User: The target is a DUF1127 domain-containing protein from Rhodobacterales, possibly just one domain of it.

Target sequence: MAFLTQTQSKPSLLNILADKIDGLKKSYAQYRVYTRTVAELAELSNRDLSDLGIGRGQIRAIAHEAAYGA

Starting nanobody, numbered sequentially along the chain: QVQLVESGGGLVQAGDSLRVSCAGSGFTFGNNLMGWFRQAPGKEREFVASILASGMTNYADSVRGRFTISRDNAESMMYLQMNSLKPEDTAVYYCAALDIKLIVSAGARDYAYWGQGTQVTVSS

Structure prediction before any mutation:
Amino acid sequence: MAFLTQTQSKPSLLNILADKIDGLKKSYAQYRVYTRTVAELAELSNRDLSDLGIGRGQIRAIAHEAAYGA
Amino acid sequence: QVQLVESGGGLVQAGDSLRVSCAGSGFTFGNNLMGWFRQAPGKEREFVASILASGMTNYADSVRGRFTISRDNAESMMYLQMNSLKPEDTAVYYCAALDIKLIVSAGARDYAYWGQGTQVTVSS
Repeated sequence: MAFLTQTQSKPSLLNILADKIDGLKKSYAQYRVYTRTVAELAELSNRDLSDLGIGRGQIRAIAHEAAYGA
Repeated sequence: QVQLVESGGGLVQAGDSLRVSCAGSGFTFGNNLMGWFRQAPGKEREFVASILASGMTNYADSVRGRFTISRDNAESMMYLQMNSLKPEDTAVYYCAALDIKLIVSAGARDYAYWGQGTQVTVSS
């Protein structure tokens, strides 16, 4: 009795699509971190920003690092 | 455990230069906003300079143009080059670190880690 090994030469189209969807979910999660960080830093008092040593002009750079790394 | 250790403080004359250093251990240095703060006797601790992991800097107006902050993430070191020192720069200088993700995730409003400080004295 012979058993045929199924040929699996490449990921299925469904596996490729699932990987792209996972990548998009990660990217969206990072973007959500970015936008929340911008909003939270923008609402800090001048005292809070001074305590952190942050200028308001730096808020987007800081949020980018928090979301995506340096 | 996290440690920040400052070094390089001392007594200098007005107009002199001095470089202080901060060595970090027990955390991923490159994930942190790093800062220098100082406290003179009888005064509140005040911001001096900060530097993002990417290298973007910010300075207090009182030191802008005279002080230069830098970092070496590979060696877990931060530096403050202080030129044209004035008697009003006399203070204990503190190194501080904050993982900037904690601003959102934990609501951080201050630096999480602090060194014990190094004394800088500028005589007239």

All structures, gains, losses and neutral effects discussed here are computational estimates rather than measurements.

What does M56E do to the binder?

Reply: M56, in CDR2, lies against the target's Q58 and A61. The change is predicted to be neutral. Glutamate only grazes those two residues, which suggests that the methionine's packing contributes little. The starting design remains the best design so far.

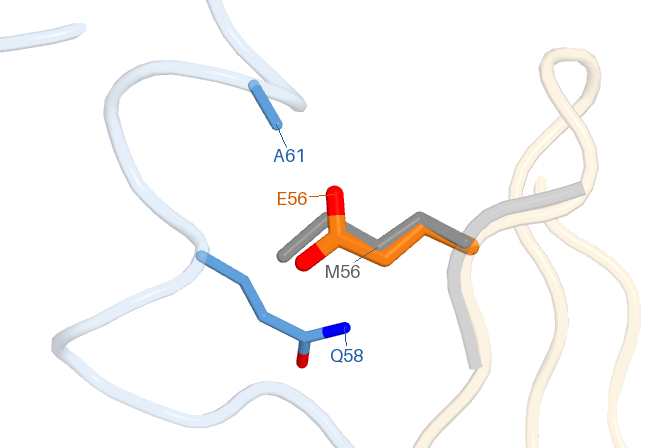
M56E beside the target's Q58 and A61, with the old side chain gray, the new one orange and target residues blue. In every panel, a dashed line is a polar contact in that particular model; the description keeps to bonds found in a majority of the models.

User: What about A53W+I100K+V104L?

Reply: The backbone of A53, in CDR2, hydrogen-bonds to the target's E65. In CDR3, I100 rests on the target's I62, E65 and A66, and V104 on its R36, T37 and E40. This design is far less likely to bind, by the model, and has no reliable pose. Added bulk or buried charge could be responsible, but this design alone cannot separate the three changes.

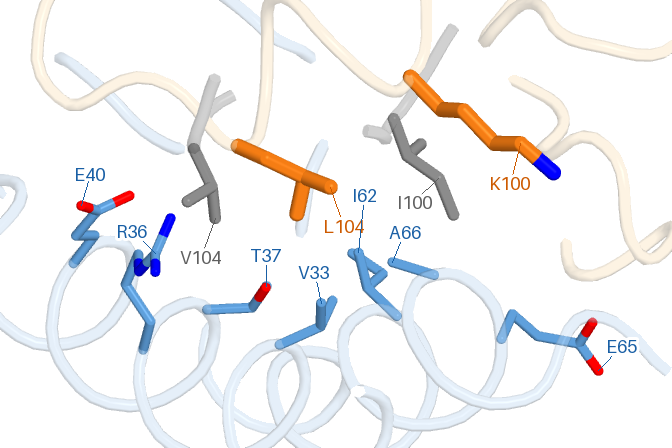
V104L and I100K with the target's V33, R36, T37, E40, I62, E65 and A66.

User: And I100K by itself?

Reply: This replaces only the isoleucine lying on the target's helix at I62, E65 and A66. It is predicted to be severely damaging, again leaving no dependable pose. Lysine might seem a good partner for E65, but the site probably needs a nonpolar side chain covering I62 and A66, where burying a charge would be costly. This change alone could account for the previous result.

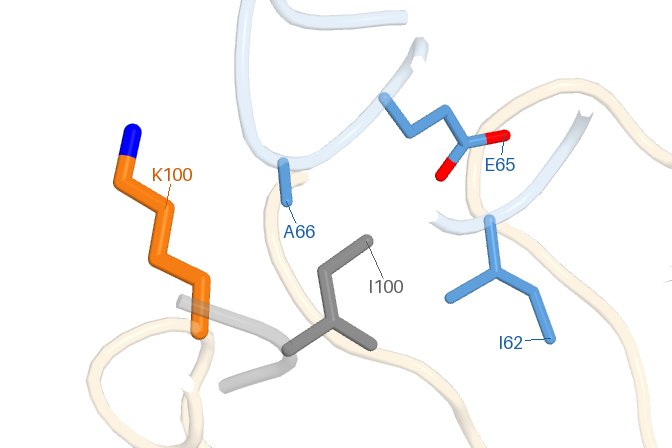
I100K laid onto the earlier design's pose, with the target's I62, E65 and A66.

User: How does R109E fare?

Reply: R109, in CDR3, leans on the target's L44. Reversing its charge is expected to hurt, and the binder can no longer be placed with confidence. The target's E40 and D48 are nearby, so repulsion between acidic side chains is a plausible cause.

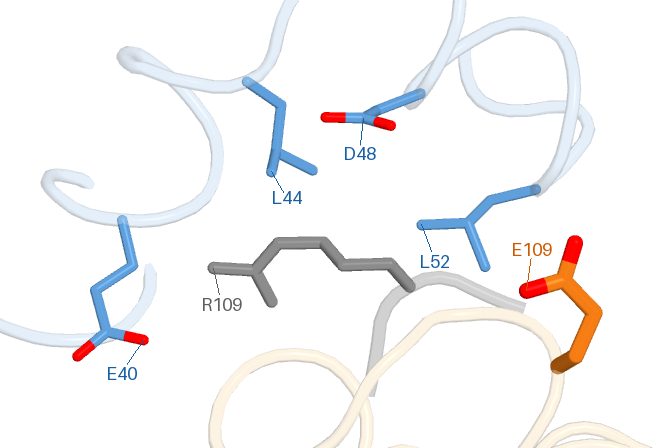
R109E laid onto the earlier design's pose, with the target's E40, L44, D48 and L52.

User: What happens with S50I+S54K+T57I?

Reply: All three are CDR2 residues that hydrogen-bond to the target: S50 to the backbone of G53, S54 to E65 through both side chain and backbone, and T57 to Q58 through its backbone. The combination is predicted to be strongly deleterious, and no trustworthy pose emerges. Replacing small hydroxyl-bearing residues with larger ones may disrupt that network, though no single change can be blamed.

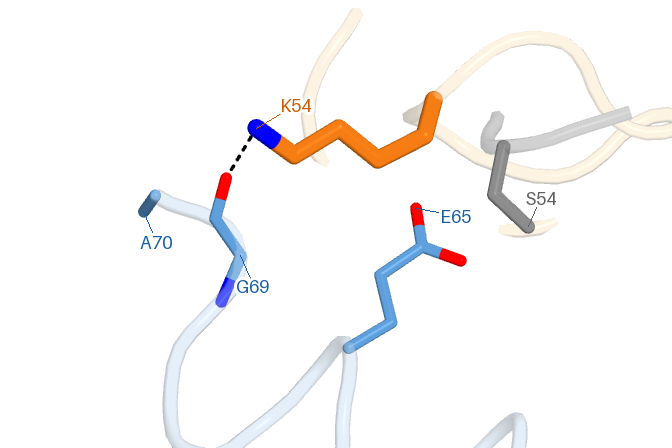
S54K with the target's E65, G69 and A70.

User: What is the prediction for A53F+N58A+Y111F?

Reply: A53 makes its backbone bond to the target's E65. N58, also in CDR2, hydrogen-bonds to the backbone of the target's G53 and touches its Q58. Y111, in CDR3, sits against the target's L52 and bonds to its backbone. Together the changes are expected to hurt badly, and the binder's placement becomes uncertain. Two side chains lose their hydrogen-bonding groups while a third grows much larger, and any of these could matter.

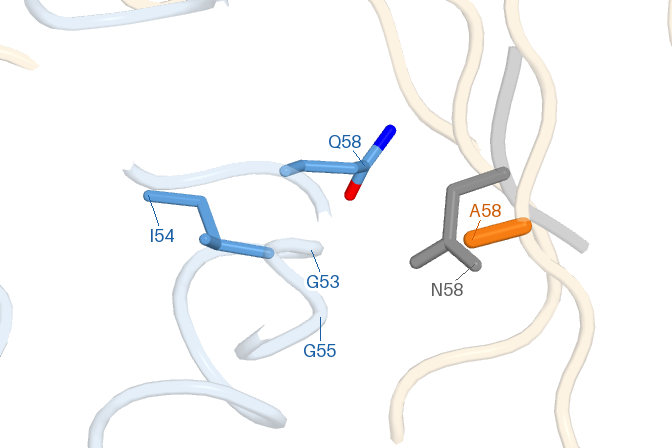
N58A with the target's G53, I54, G55 and Q58.

User: What if the only change is N58F?

Reply: The asparagine's amide reaches the target's loop at the G53 backbone, next to Q58. Phenylalanine here is predicted to be very harmful, with no credible pose. A wholly nonpolar ring may be a poor partner for the loop's exposed backbone, although without a pose that is only a guess.

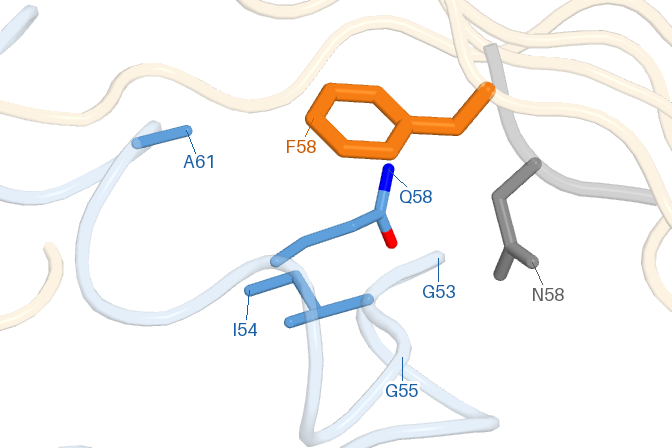
N58F with the target's G53, I54, G55, Q58 and A61.

User: And N58D?

Reply: The starting point is the same asparagine, bonded to the target's G53 and touching its Q58. With aspartate, the design is less likely to bind, by the model. The contact with Q58 survives, but the hydrogen bond disappears. Aspartate has nearly the same shape but no NH₂ group, so it probably fails to supply the donor that a backbone carbonyl needs.

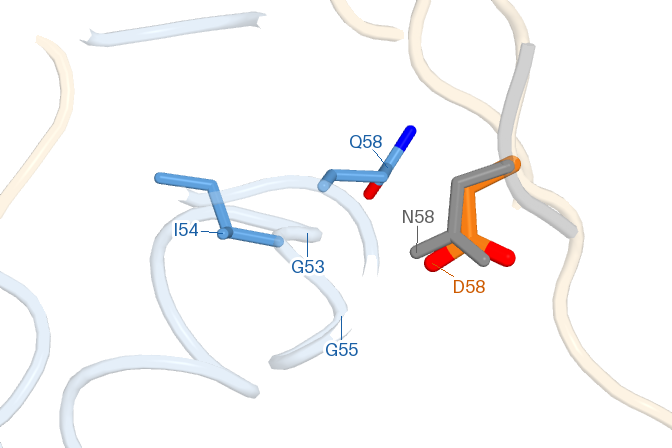
N58D with the target's G53, I54, G55 and Q58.

User: How about N58Y?

Reply: This too replaces the amide that meets the target's G53 and Q58. It is predicted to be tolerated, and the starting design stays the best design so far. Tyrosine spreads across the target's G53, I54, G55 and Q58, perhaps making up for the loss of both the G53 hydrogen bond and binder T57's bond to Q58. Its hydroxyl may suit this polar surface, but the contacts do not explain why it does so much better than phenylalanine.

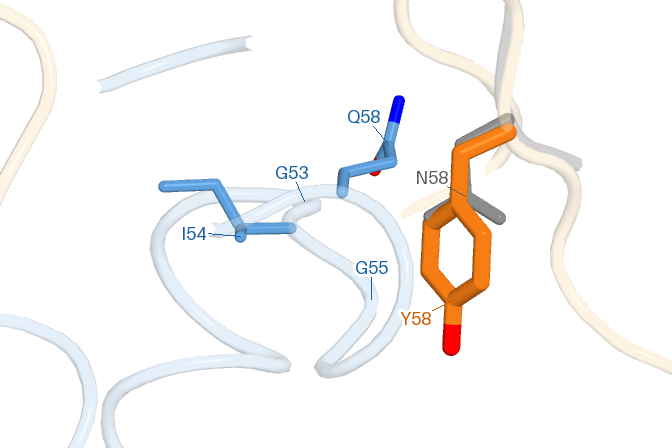
N58Y with the target's G53, I54, G55 and Q58.

User: What does Y111F do alone?

Reply: Y111 both touches the target's L52 and hydrogen-bonds to its backbone. Removing the hydroxyl is predicted to be harmless. The ring stays on L52 without the bond, while two framework contacts go: binder F37 with the target's D51, and binder E44's salt bridge to the target's R47. None of these seems essential, which points toward A53F, N58A or the combination in the earlier triple change. The tyrosine is kept.

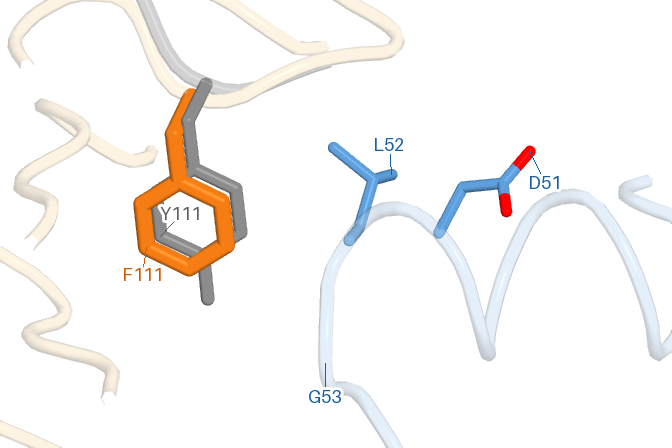
Y111F with the target's D51, L52 and G53.

User: What about I100L?

Reply: I100 is the CDR3 residue covering the target's I62, E65 and A66. Leucine is predicted to be beneficial, making this the best design so far and the base for the next change. It touches the same three residues, while binder I103 gains the target's T37 and binder F37 loses D51. Leucine is just as nonpolar but branches farther from the backbone, which may let the loop settle more comfortably against the helices.

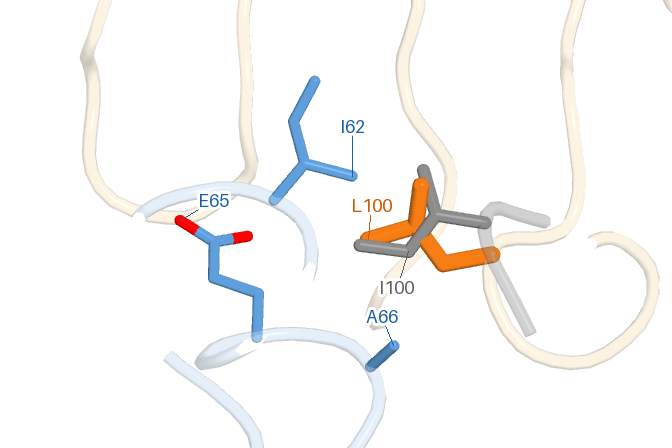
I100L with the target's I62, E65 and A66.

User: With L100 in place, what does Y111S do?

Reply: Y111 still holds the target's L52 through packing and a backbone hydrogen bond. The change is predicted to be neutral and is not carried forward. Serine makes no lasting target contact, but binder F37 now meets the target's D51 and L52, and binder N58 hydrogen-bonds to its Q58. Meanwhile, binder T57 loses its bond to Q58 and L100 loses I62. The gains and losses may roughly cancel.

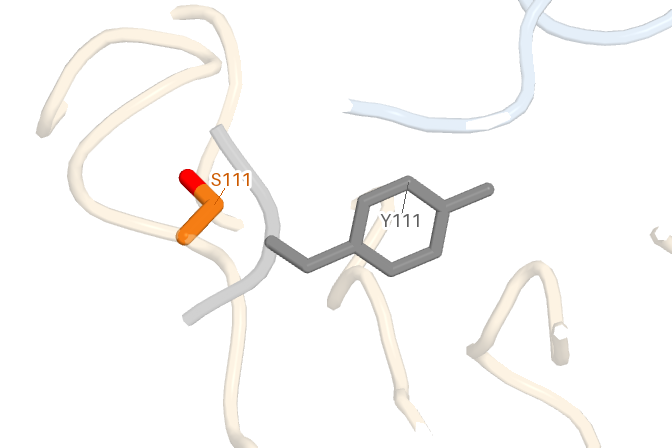
Y111S, with the old binder laid onto the new pose and no target residue close enough to draw.

User: And Y111L?

Reply: Leucine replaces the same tyrosine on the target's L52. This is predicted to be deleterious. Like serine, it has no stable contact with the target, and the binder's T57 and L100 lose the same partners while N58 gains the same bond. Binder F37, however, picks up only the target's D51. Leaving the target's L52 uncovered by either position may be the difference, though the evidence is thin.

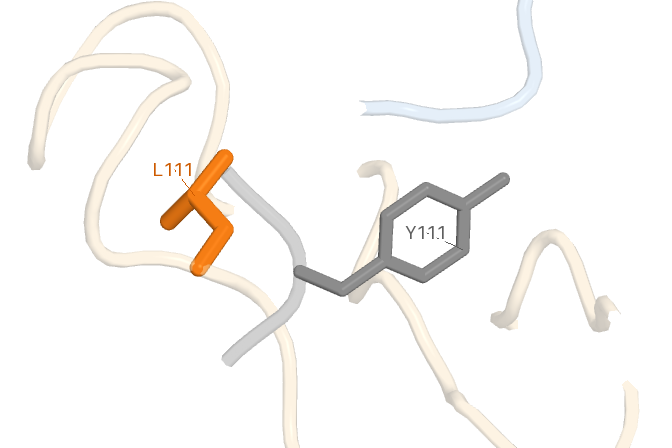
Y111L, with the old binder laid onto the new pose and no target residue near enough to show.

User: How does V104A turn out?

Reply: In the best design so far, V104 rests on the target's helix at R36 and T37. Trimming it is expected to help, so alanine joins L100 in the new best design so far. A104 touches the target's V33 and R36. Binder I103 gains the target's E40, R109 forms a salt bridge with its E43, and N58 shifts its packing from Q58 to G53. The smaller side chain probably lets CDR3 sit more snugly along the helix.

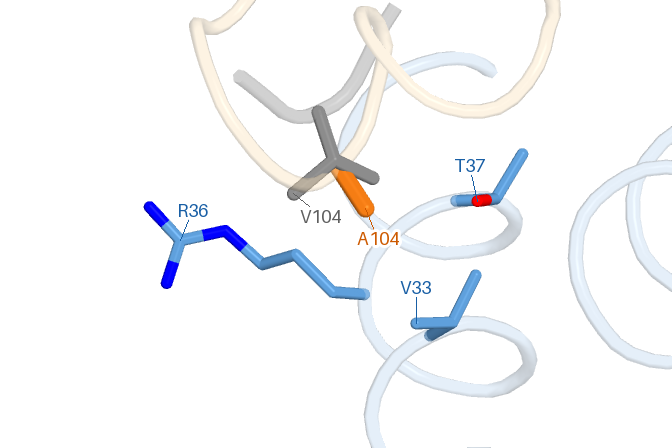
V104A with the target's V33, R36 and T37.

User: What does M56I do on that background?

Reply: M56 still lies on the target's Q58 and A61. Isoleucine is predicted to be tolerated, with no gain, so methionine stays. The new side chain only brushes both residues, much as glutamate did. Similar results from a charged and a nonpolar replacement suggest a permissive position.

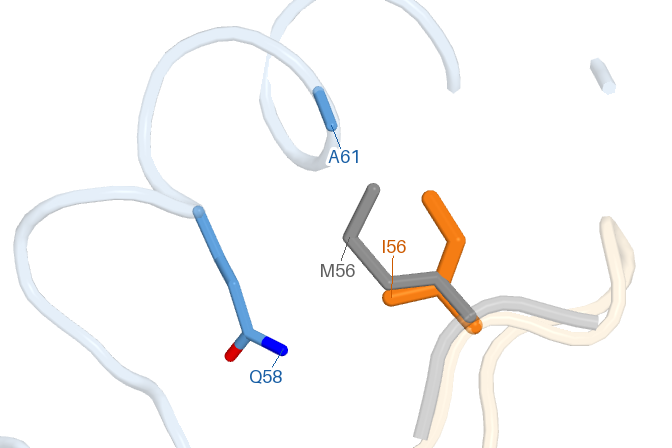
M56I with the target's Q58 and A61.

User: What about L52N+M56S+L100F?

Reply: The binder's L52, in CDR2, touches the target's I62 and E65. M56 touches its Q58 and A61, and L100 its I62, E65 and A66. This design is much less likely to bind, by the model. N52 hydrogen-bonds to E65 but leaves I62, S56 bonds to Q58, and F100 keeps leucine's partners. Three backbone-mediated bonds vanish: binder S54 to E65, T57 to Q58 and K101 to A66. Less nonpolar cover on I62 or crowding by the ring could be the cause, but the effects cannot be separated.

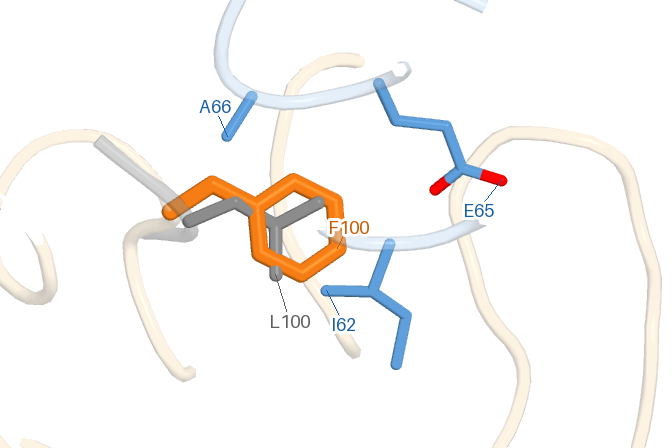
L100F with the target's I62, E65 and A66.

User: What is expected of K101M?

Reply: K101, in CDR3, hydrogen-bonds to the backbone of the target's A66 in the best design so far. The change is predicted to be harmless but brings no improvement, so lysine is retained. Methionine gives up the bond and rests against the target's V33, apparently an even trade of a polar contact for a nonpolar one.

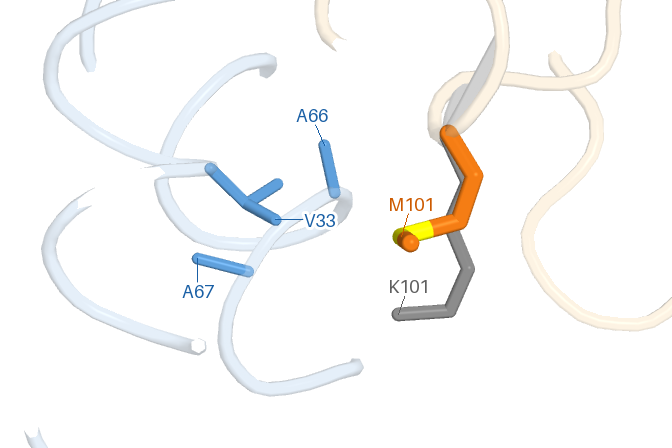
K101M with the target's V33, A66 and A67.

User: And A106L?

Reply: A106 is in CDR3 but has no persistent contact with the target. Leucine is predicted to be neutral and is not adopted. It makes no lasting contact either, so the extra nonpolar surface presumably has nothing on the target to cover.

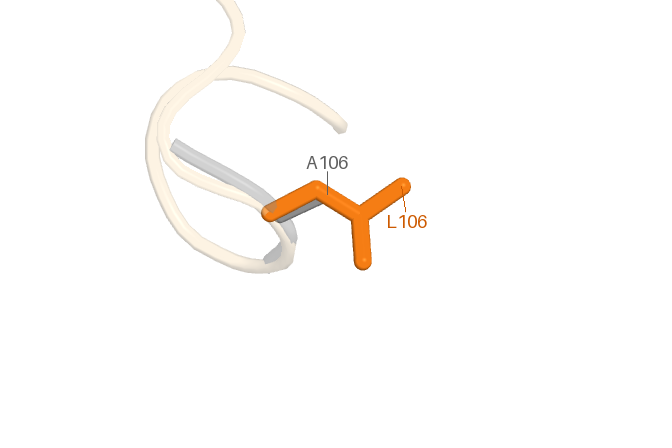
A106L, with no target residue close enough to draw.

User: What happens with G30S+N31D+D110G?

Reply: G30 and N31, in CDR1, make no regular contact with the target, and D110, in CDR3, just grazes its L52. The combination is predicted to be advantageous and becomes the best design so far. S30 and D31 remain out of contact, G110 still only grazes L52, and binder R109 loses both its salt bridge to the target's E43 and its contact with L44. The contacts do not explain the gain. Altered loop shape or charge placement might, and no one change can take the credit.

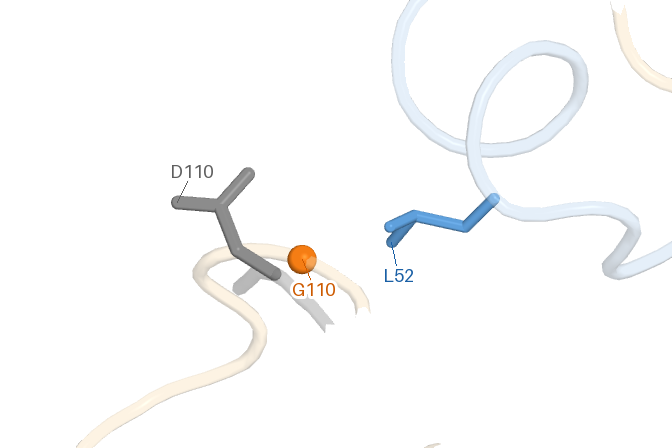
D110G with the target's L52.

User: Which design is best overall?

Reply: That last one, which carries G30S+N31D+I100L+V104A+D110G. It is far more likely to bind than the starting design, by the model, and its interface is predicted with confidence.

Final sequence: QVQLVESGGGLVQAGDSLRVSCAGSGFTFSDNLMGWFRQAPGKEREFVASILASGMTNYADSVRGRFTISRDNAESMMYLQMNSLKPEDTAVYYCAALDLKLIASAGARGYAYWGQGTQVTVSS

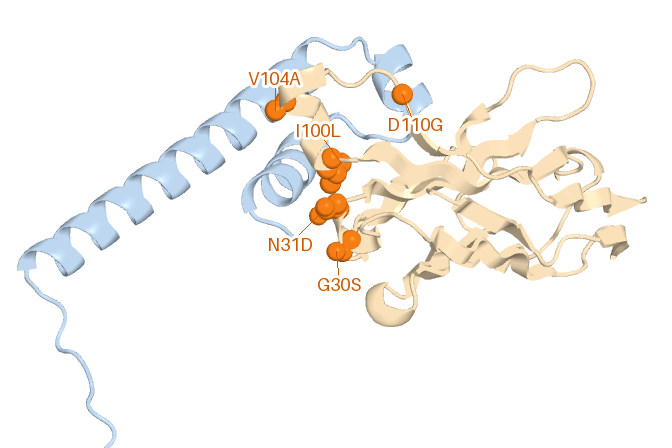
The whole final complex, with the target pale blue, the binder pale orange and the side chains that differ from the start as orange spheres.

User: So what does this target want from a binder?

Reply: The predictions favor nonpolar side chains of the right size against its helices. Binder position 100 does best with leucine on the target's I62 and A66, and position 104 with a small alanine on V33 and R36. Between them, binder I103 covers the target's T37, E40 and L41.

They also favor keeping CDR2's hydrogen bonds: S50 and N58 to the target's G53 backbone, A53 and S54 to E65, and T57 to Q58. Binder L52 adds nonpolar cover on the target's I62, while the unchanged L33 and F47 meet its I54 and G53. Apart from N58, the evidence on these CDR2 residues comes only from combined changes.

Position 58 suits asparagine or tyrosine. Position 111 reaches the target's L52 with an aromatic ring, though serine is also tolerated. Positions 56, 101 and 106 accept the single changes tried, and S30, D31 and G110 are favored as a set for unclear reasons.

The predictions argue against lysine at 100, glutamate at 109, phenylalanine or aspartate at 58, and leucine at 111. They also argue for caution with bulky replacements of CDR2's small hydrogen-bonding residues.